Mutations in a nanobody against a Thermococci HEPN domain protein

An isoleucine at the very end of the target chain stands out as the one loop residue in an otherwise helical site. The target is a HEPN domain-containing protein from Thermococci, possibly a single domain of it, and the binder is a nanobody. Every structure and outcome described here was computed, not measured.

Target sequence: MEEEMLRKINEYIESGDEYFKEGDYRLAFRSYLEAMYSISVYLIYRDLGMLLPPSGALGMVKIRYPDIYEVVEKYLPYETRITSVDEAVVKSIREDLIKVYKENI

Starting nanobody: QVQLVESGGGLVQPGGRLRLSCAASGFVFEVADMQWYRQSPGTERELVAAIDGDGSSTDYGDSVKGRFTISRDNAKTTVYLEMNSLKPEDTATYYCSAALKRGEYWGRGTQVTVSS

The predicted pose of the binder on its target:
């Protein structure tokens, strides 16, 4: 279970990196955001033993890991404004994602 | 799963050179500090060289300073050890390692033998 969750996180990051190299910034952004959701699911499972869907896991992350939630919250508006996603936004989410990954994975 | 695969070892004469490679997978390579260790039979594993995640900081064991160079290519997820002026006392199995929050991971090693 945990190894499969970790593999999913890594796969989303790898897909994001591939899309970024190709200039597909909207797909890269989506992949990195999915990686953030997958980290949230993993941390809640690892620390609380709860297997939650992404929305439920984010709700628990807001309470348990407020620093991580602040990072995720920064990018949530772009889900409804995907046309505002450019290279700079993708670089920003990747930087934040890698920091969250390094500190928690 | 984390996987580290060393290559480039072999038999070389004293004064020779070799380049070791360690191919990494199963983690975000750029977040990990990477190291080379070595071990001869009957001895403890010793640090040879270390490099941090962005490649900005390196460290070396005293016996290899000035002769060995560690580097990394994050795009290829590979760490290297350039070994120059090899001596018989450099004969060992060389291991690549990665330090992650989850733990420390090791390759299977590659043999370097320095002999005339």
């Amino acid at each position: 279970m945990e190894e499969e969750m970790l593999r999913k996180i890594n796969e989303y990051i790898e897909s994001g990196d591939e899309y970024f190299k190709e200039g597909d910034y909207r797909l890269a952004f989506r992949s990195y955001l999915e990686a953030m959701y997958s980290i949230s699911v993993y941390l809640i499972y690892r620390d609380l033993g709860m297997l939650l869907p992404p929305s439920g896991a984010l709700g628990m992350v807001k309470i348990r890991y407020p620093d991580i939630y602040e990072v995720v919250e920064k990018y949530l508006p772009y889900e409804t404004r995907i046309t505002s996603v450019d290279e700079a936004v993708v670089k920003s989410i990747r930087e934040d994602l890698i920091k969250v990954y390094k500190e928690n994975i | 799963q984390v996987q580290l695969v060393e290559s480039g070892g072999g038999l070389v004469q004293p004064g020779g050179r070799l380049r070791l490679s360690c191919a990494a997978s199963g983690f975000v390579f750029e977040v990990a500090d990477m190291q080379w260790y070595r071990q001869s039979p009957g001895t403890e594993r010793e640090l040879v060289a270390a490099i941090d995640g962005d490649g900005s900081s390196t460290d070396y064991g005293d016996s290899v300073k000035g002769r060995f160079t560690i580097s990394r290519d994050n795009a290829k997820t590979t760490v290297y050890l350039e070994m120059n002026s090899l001596k018989p006392e450099d004969t060992a199995t060389y291991y690549c390692s990665a330090a992650l929050k989850r733990g420390e991971y090791w390759g299977r090693g590659t043999q370097v033998t320095v002999s005339s």

Numbering runs sequentially along each chain rather than following an antibody scheme. In the starting model, the binder's CDR1 loop lay against target Asn10, Ile13, Arg94, Ile98, Tyr101 and Lys102, while CDR3 met target Leu6, Asn104 and the terminal Ile105. Each trial made one mutation in the best design so far and was judged against that design.

Trial 1. Val31Asp put a negative charge on a CDR1 residue that had rested against target Tyr101 and Lys102. The calculation strongly disfavored it. No reliable pose emerged, perhaps because aspartate is a poor substitute for a nonpolar contact, even beside a lysine.

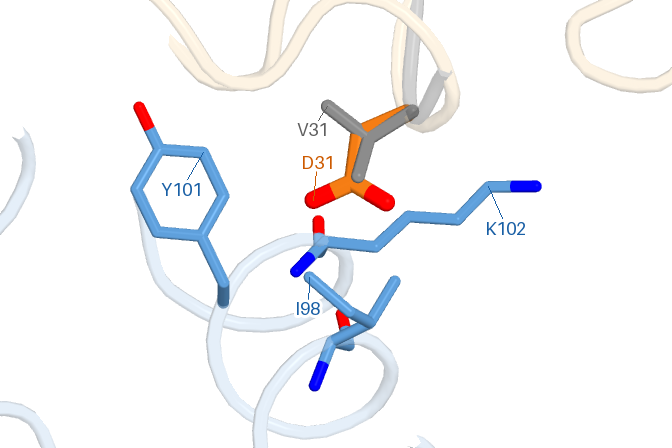
Val31Asp is overlaid on the earlier pose near target Tyr101 and Lys102, with the old side chain gray, the new one orange and target residues blue. Dashes in these pictures mark polar contacts in a single prediction; the description keeps to bonds found in a majority of the models.

Trial 2. Arg102Val shortened a CDR3 residue that touched target Leu6 and Ile105 and shared a backbone hydrogen bond with Ile105. The variant was predicted to bind better and was carried forward. Valine kept those contacts and probably suited the two aliphatic partners better than a long, charged chain. Binder Lys101 gained its own backbone bond to Ile105, and Val28 replaced Glu30 against target Ile98.

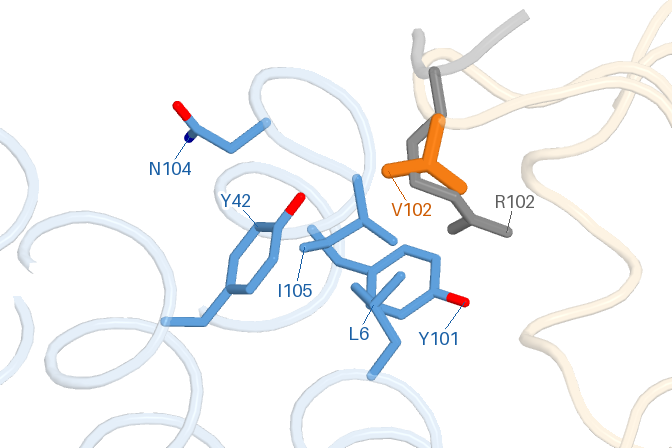
Arg102Val is shown with target Leu6, Asn104 and Ile105.

Trial 3. Gly103Ser added a small polar side chain in CDR3, where glycine had no consistent contact with the target. It was inferior by the score. Serine only grazed target Leu6 and Ile105, while binder Lys101 lost its backbone bond to Ile105 and Val102 left Leu6. The mutation apparently disturbed the loop and offered little in return.

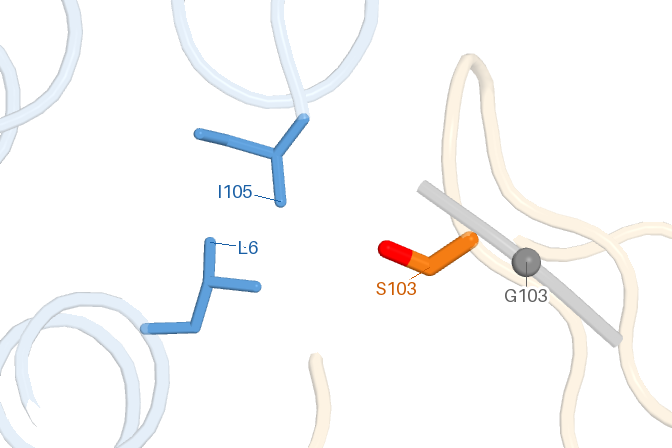
Gly103Ser is shown with target Leu6 and Ile105.

Trial 4. Gly26Ser altered the CDR1 residue whose backbone hydrogen-bonded to target Asn10. Predicted binding was worse. The pose shifted, leaving serine just brushing target Arg94. Binder Phe27 now lay against Asn10, Ile13 and Glu14, but Val28 lost Ile13, Ile98 and its bond to Tyr101. Glycine may allow a backbone shape that seats Val28.

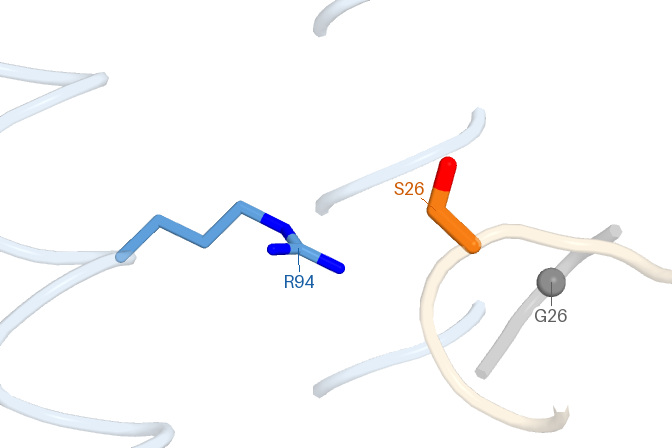
Gly26Ser is shown near target Arg94, with the old binder overlaid on the new pose.

Trial 5. Val31Thr exchanged a methyl for a hydroxyl in the side chain facing target Tyr101 and Lys102. By the score, this was far inferior. Threonine touched both residues, so the contacts do not explain the drop, though a polar group may be costly to bury there.

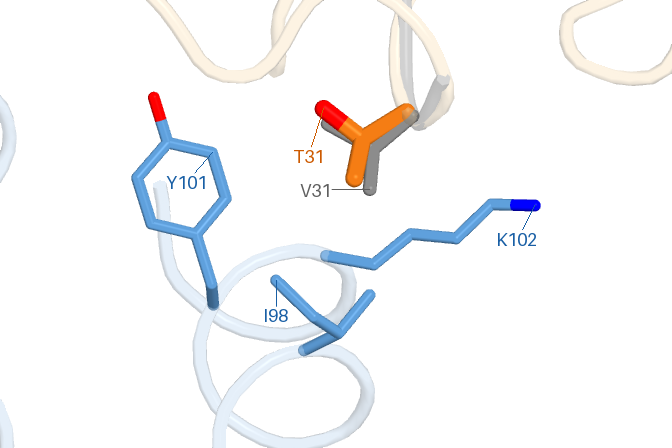
Val31Thr is shown with target Ile98, Tyr101 and Lys102.

Trial 6. Lys101Arg kept the positive charge of a CDR3 residue that lay along target Glu103, Asn104 and Ile105, bonded to the last through its backbone. The calculation disfavored the exchange. Arginine retained all of this and added a hydrogen bond to the Glu103 backbone, so the contacts give no clear reason.

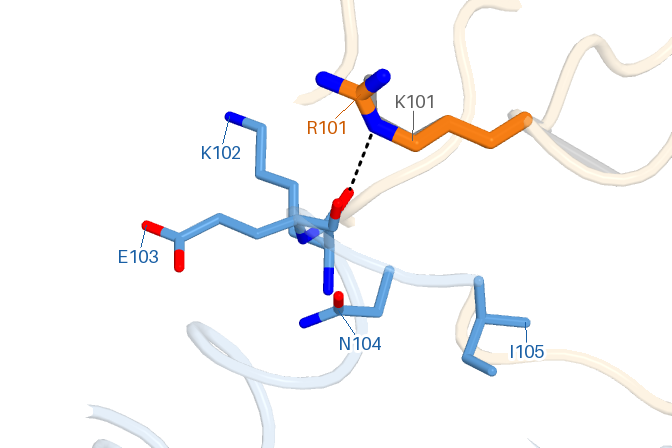
Lys101Arg is shown with target Glu103, Asn104 and Ile105.

Trial 7. Glu30Val replaced the CDR1 glutamate that formed a salt bridge with target Arg94. This variant was predicted to bind worse. Valine found no lasting partner, and the lost charge pair was the likely cost.

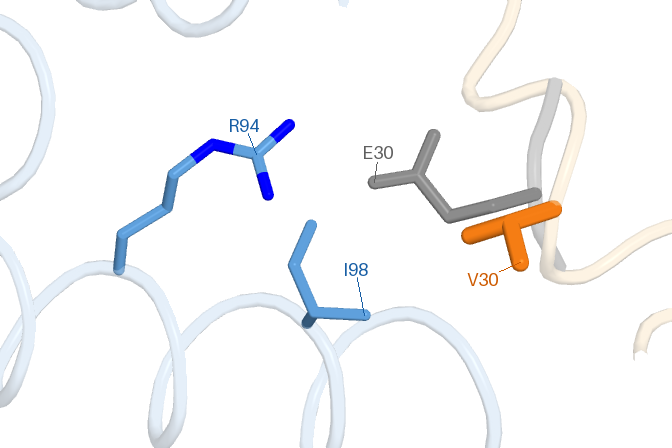
Glu30Val is shown with target Arg94 and Ile98.

Trial 8. Lys101Glu reversed the charge of the binder residue running beside target Glu103, Asn104 and Ile105. The result was heavily disfavored by the calculation. The complex could not be modelled with confidence, plausibly because Glu103 and the target's terminal carboxylate repel another acid.

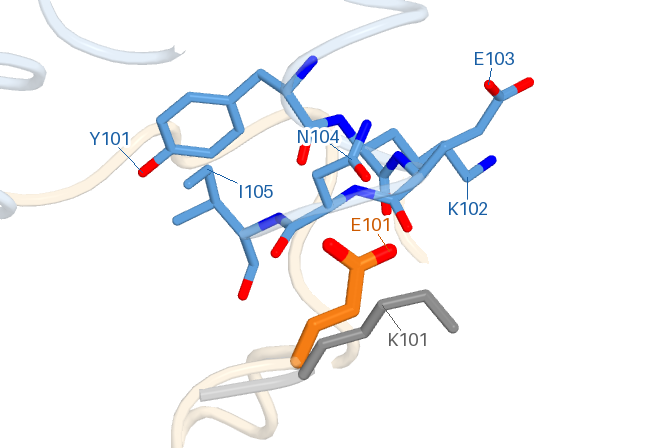
Lys101Glu is overlaid on the earlier pose beside target Glu103, Asn104 and Ile105.

Trial 9. Gly103His placed an aromatic ring at the CDR3 glycine, which had no stable partner. It proved superior by the score and joined Val102 in the best design so far. Histidine packed against target Leu6 and Ile105 and made two hydrogen bonds to the Ile105 backbone, one from its own backbone. Binder Leu100 also reached Ile105, while Lys101 let go of Asn104 and Ile105. Unlike serine, histidine seemed large enough to repay the rearrangement.

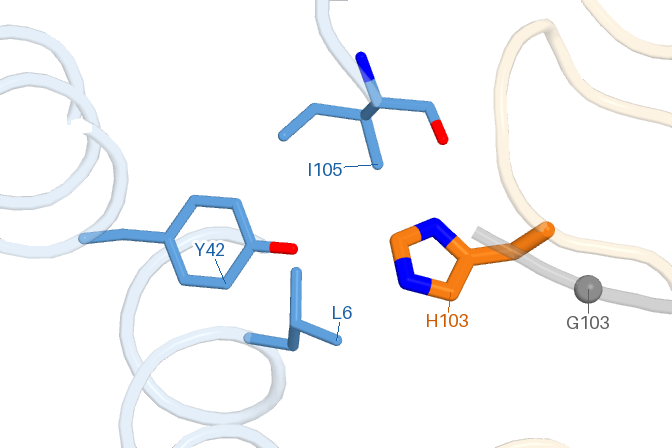
Gly103His is shown with target Leu6, Tyr42 and Ile105.

Trial 10. Leu100Tyr enlarged the CDR3 residue that had just come into contact with target Ile105. Binding was predicted to be much worse. With no dependable pose to inspect, crowding by the rigid ring is only a possible cause.

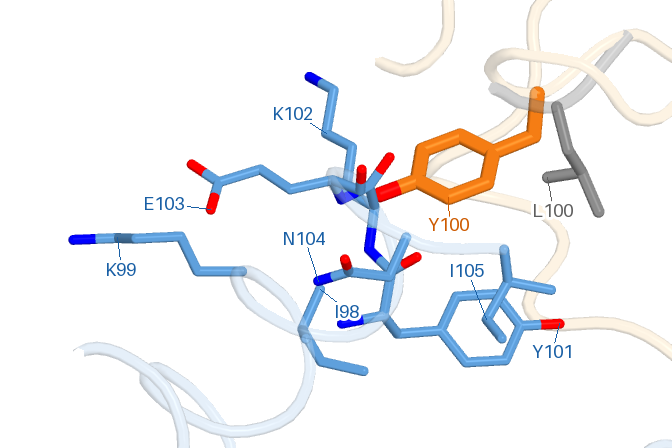
Leu100Tyr is overlaid on the earlier pose near target Tyr101, Lys102 and Ile105.

Trial 11. Lys101Thr substituted a short, neutral side chain for the binder lysine, which by then touched only target Glu103. The score rated it far inferior. No convincing pose was found, suggesting that lysine's reach and charge mattered more than its sparse contact implied.

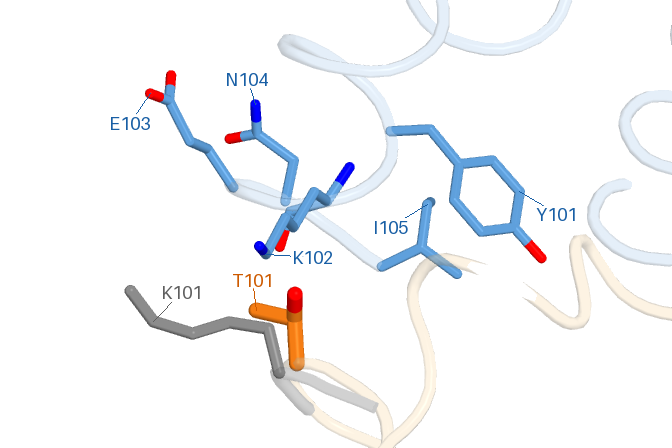
Lys101Thr is overlaid on the earlier pose beside target Glu103, Asn104 and Ile105.

Trial 12. Val28Trp introduced a bulky ring where the binder's valine sat among target Ile13, Ile98 and Tyr101, with a backbone hydrogen bond to Tyr101. It was disfavored by the calculation. Tryptophan kept these interactions and added Arg94 and Leu97, and binder Lys101 formed a salt bridge with Glu103. However, binder Glu30 came close to the like-charged target Asp17, and Val31 traded Lys102 for Ile98. The extra bulk probably displaced its CDR1 neighbours.

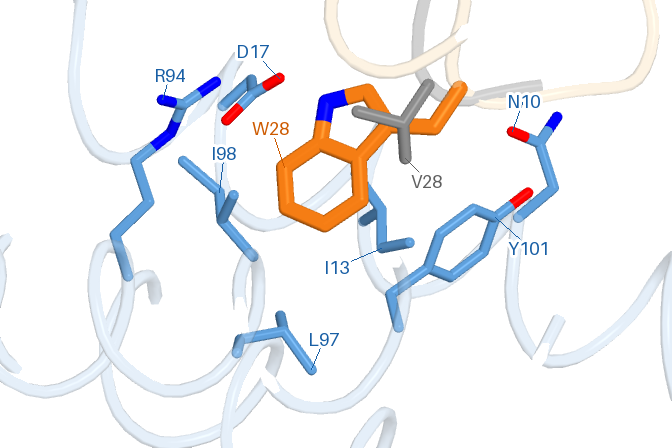
Val28Trp is shown with target Ile13, Asp17, Arg94, Leu97, Ile98 and Tyr101.

Trial 13. Val31Ile added one carbon to the binder side chain resting on target Tyr101 and Lys102. Predicted binding fell sharply. Both contacts remained and offer no explanation, but the result suggests that size matters here as well as polarity.

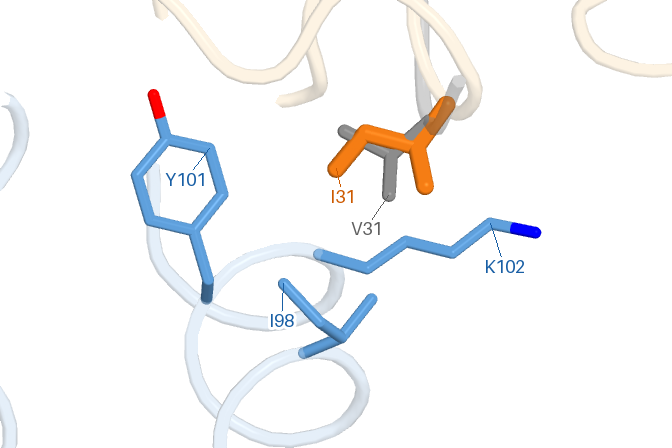
Val31Ile is shown with target Ile98, Tyr101 and Lys102.

Trial 14. Val31Asn offered a neutral amide in place of the same valine against target Tyr101 and Lys102. The variant was far inferior by the score. It yielded no trustworthy pose, consistent with a spot that needs both valine's shape and its nonpolar surface.

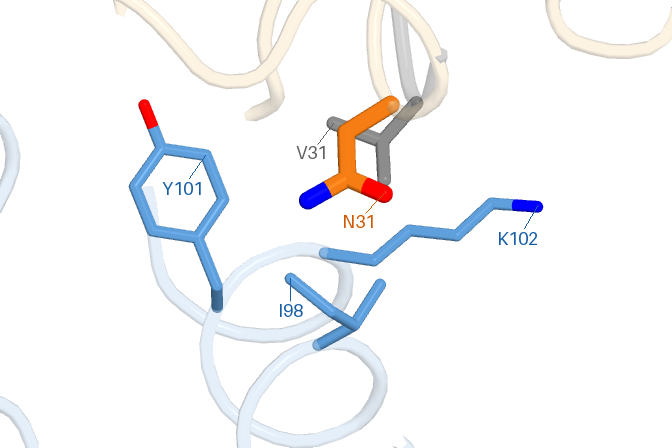
Val31Asn is overlaid on the earlier pose near target Ile98, Tyr101 and Lys102.

Trial 15. Lys101His swapped the binder lysine touching target Glu103 for a shorter, mostly uncharged ring. The calculation strongly disfavored this mutation. The pose was uncertain, as with glutamate and threonine. Arginine had cost less, pointing to a need for a long, positive side chain.

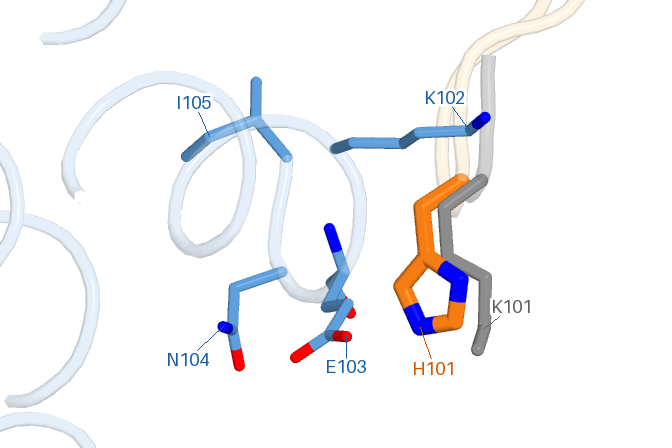
Lys101His is shown with target Glu103, Asn104 and Ile105.

Trial 16. His103Tyr changed the binder ring that lay against target Leu6 and Ile105 and hydrogen-bonded to the Ile105 backbone. The new design was predicted to bind worse. Tyrosine kept the packing and gained a hydrogen bond to target Tyr42, but lost both bonds to Ile105, which were presumably worth more.

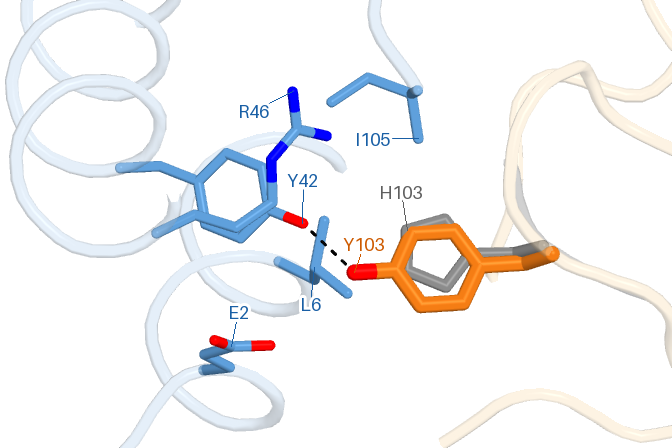
His103Tyr is shown with target Leu6, Tyr42 and Ile105.

Trial 17. Val28Tyr set a phenol ring at the binder position nestled among target Ile13, Ile98 and Tyr101. It came out far inferior by the score. No pose could be assigned confidently. Like tryptophan, tyrosine may be too bulky, though size cannot explain why it fared worse than the larger ring.

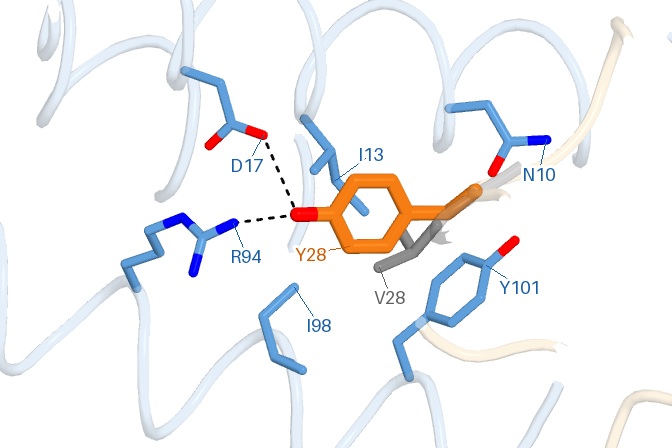
Val28Tyr is shown with target Ile13, Ile98 and Tyr101.

Trial 18. Val102Tyr enlarged the CDR3 residue that touched target Ile105 and shared a backbone hydrogen bond with it. The calculation favored this mutation, and it was kept. Tyrosine preserved both interactions and extended to target Asn104. Binder Lys101 gained a salt bridge with Glu103, while His103 gave up its backbone-to-backbone bond to Ile105 but held the other. Broader packing and the new charge pair probably outweighed that loss.

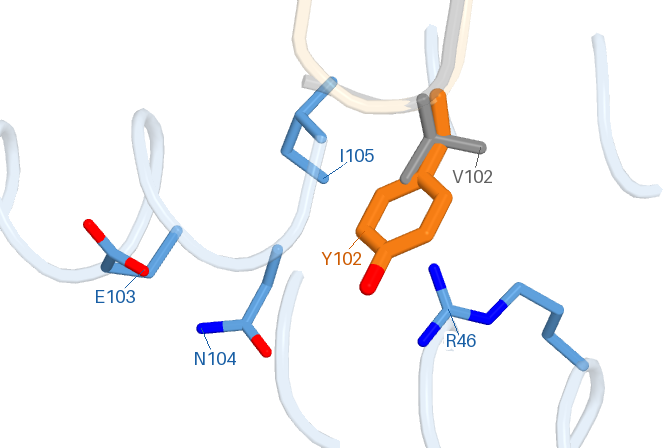
Val102Tyr is shown with target Arg46, Glu103, Asn104 and Ile105.

The best design overall came from trial 18 and carried Arg102Tyr, reached by way of valine, and Gly103His. It was predicted to bind far better than the starting nanobody, with a confidently modelled interface.

Final nanobody: QVQLVESGGGLVQPGGRLRLSCAASGFVFEVADMQWYRQSPGTERELVAAIDGDGSSTDYGDSVKGRFTISRDNAKTTVYLEMNSLKPEDTATYYCSAALKYHEYWGRGTQVTVSS

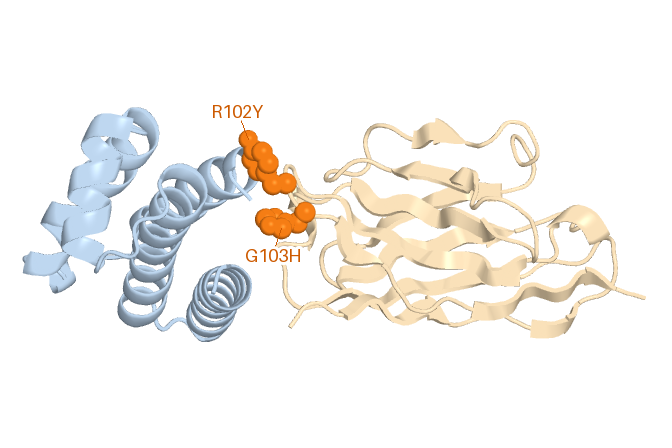
The whole final complex is shown with the target pale blue, the binder pale orange and the side chains that differ from the start as orange spheres.

The predictions favor a binder that surrounds the target's terminal Ile105 with packing and backbone hydrogen bonds. In CDR3, that means leucine at 100 against target Tyr101 and Ile105, an uncharged residue at 102, with tyrosine the best tried, and histidine at 103 against target Leu6 and Ile105. Position 101 calls for lysine to pair with target Glu103. In CDR1, they favor glycine at 26 beside target Asn10, glutamate at 30 opposite Arg94, and compact valines at 28 and 31 on the surface formed by Ile13, Ile98, Tyr101 and Lys102.

The calculations argue against large rings at binder positions 28 and 100, polar or larger residues at 31, and loss of the positive charge at 101. They also caution against giving up the Arg94 salt bridge or trading hydrogen bonds to the Ile105 backbone for a contact elsewhere.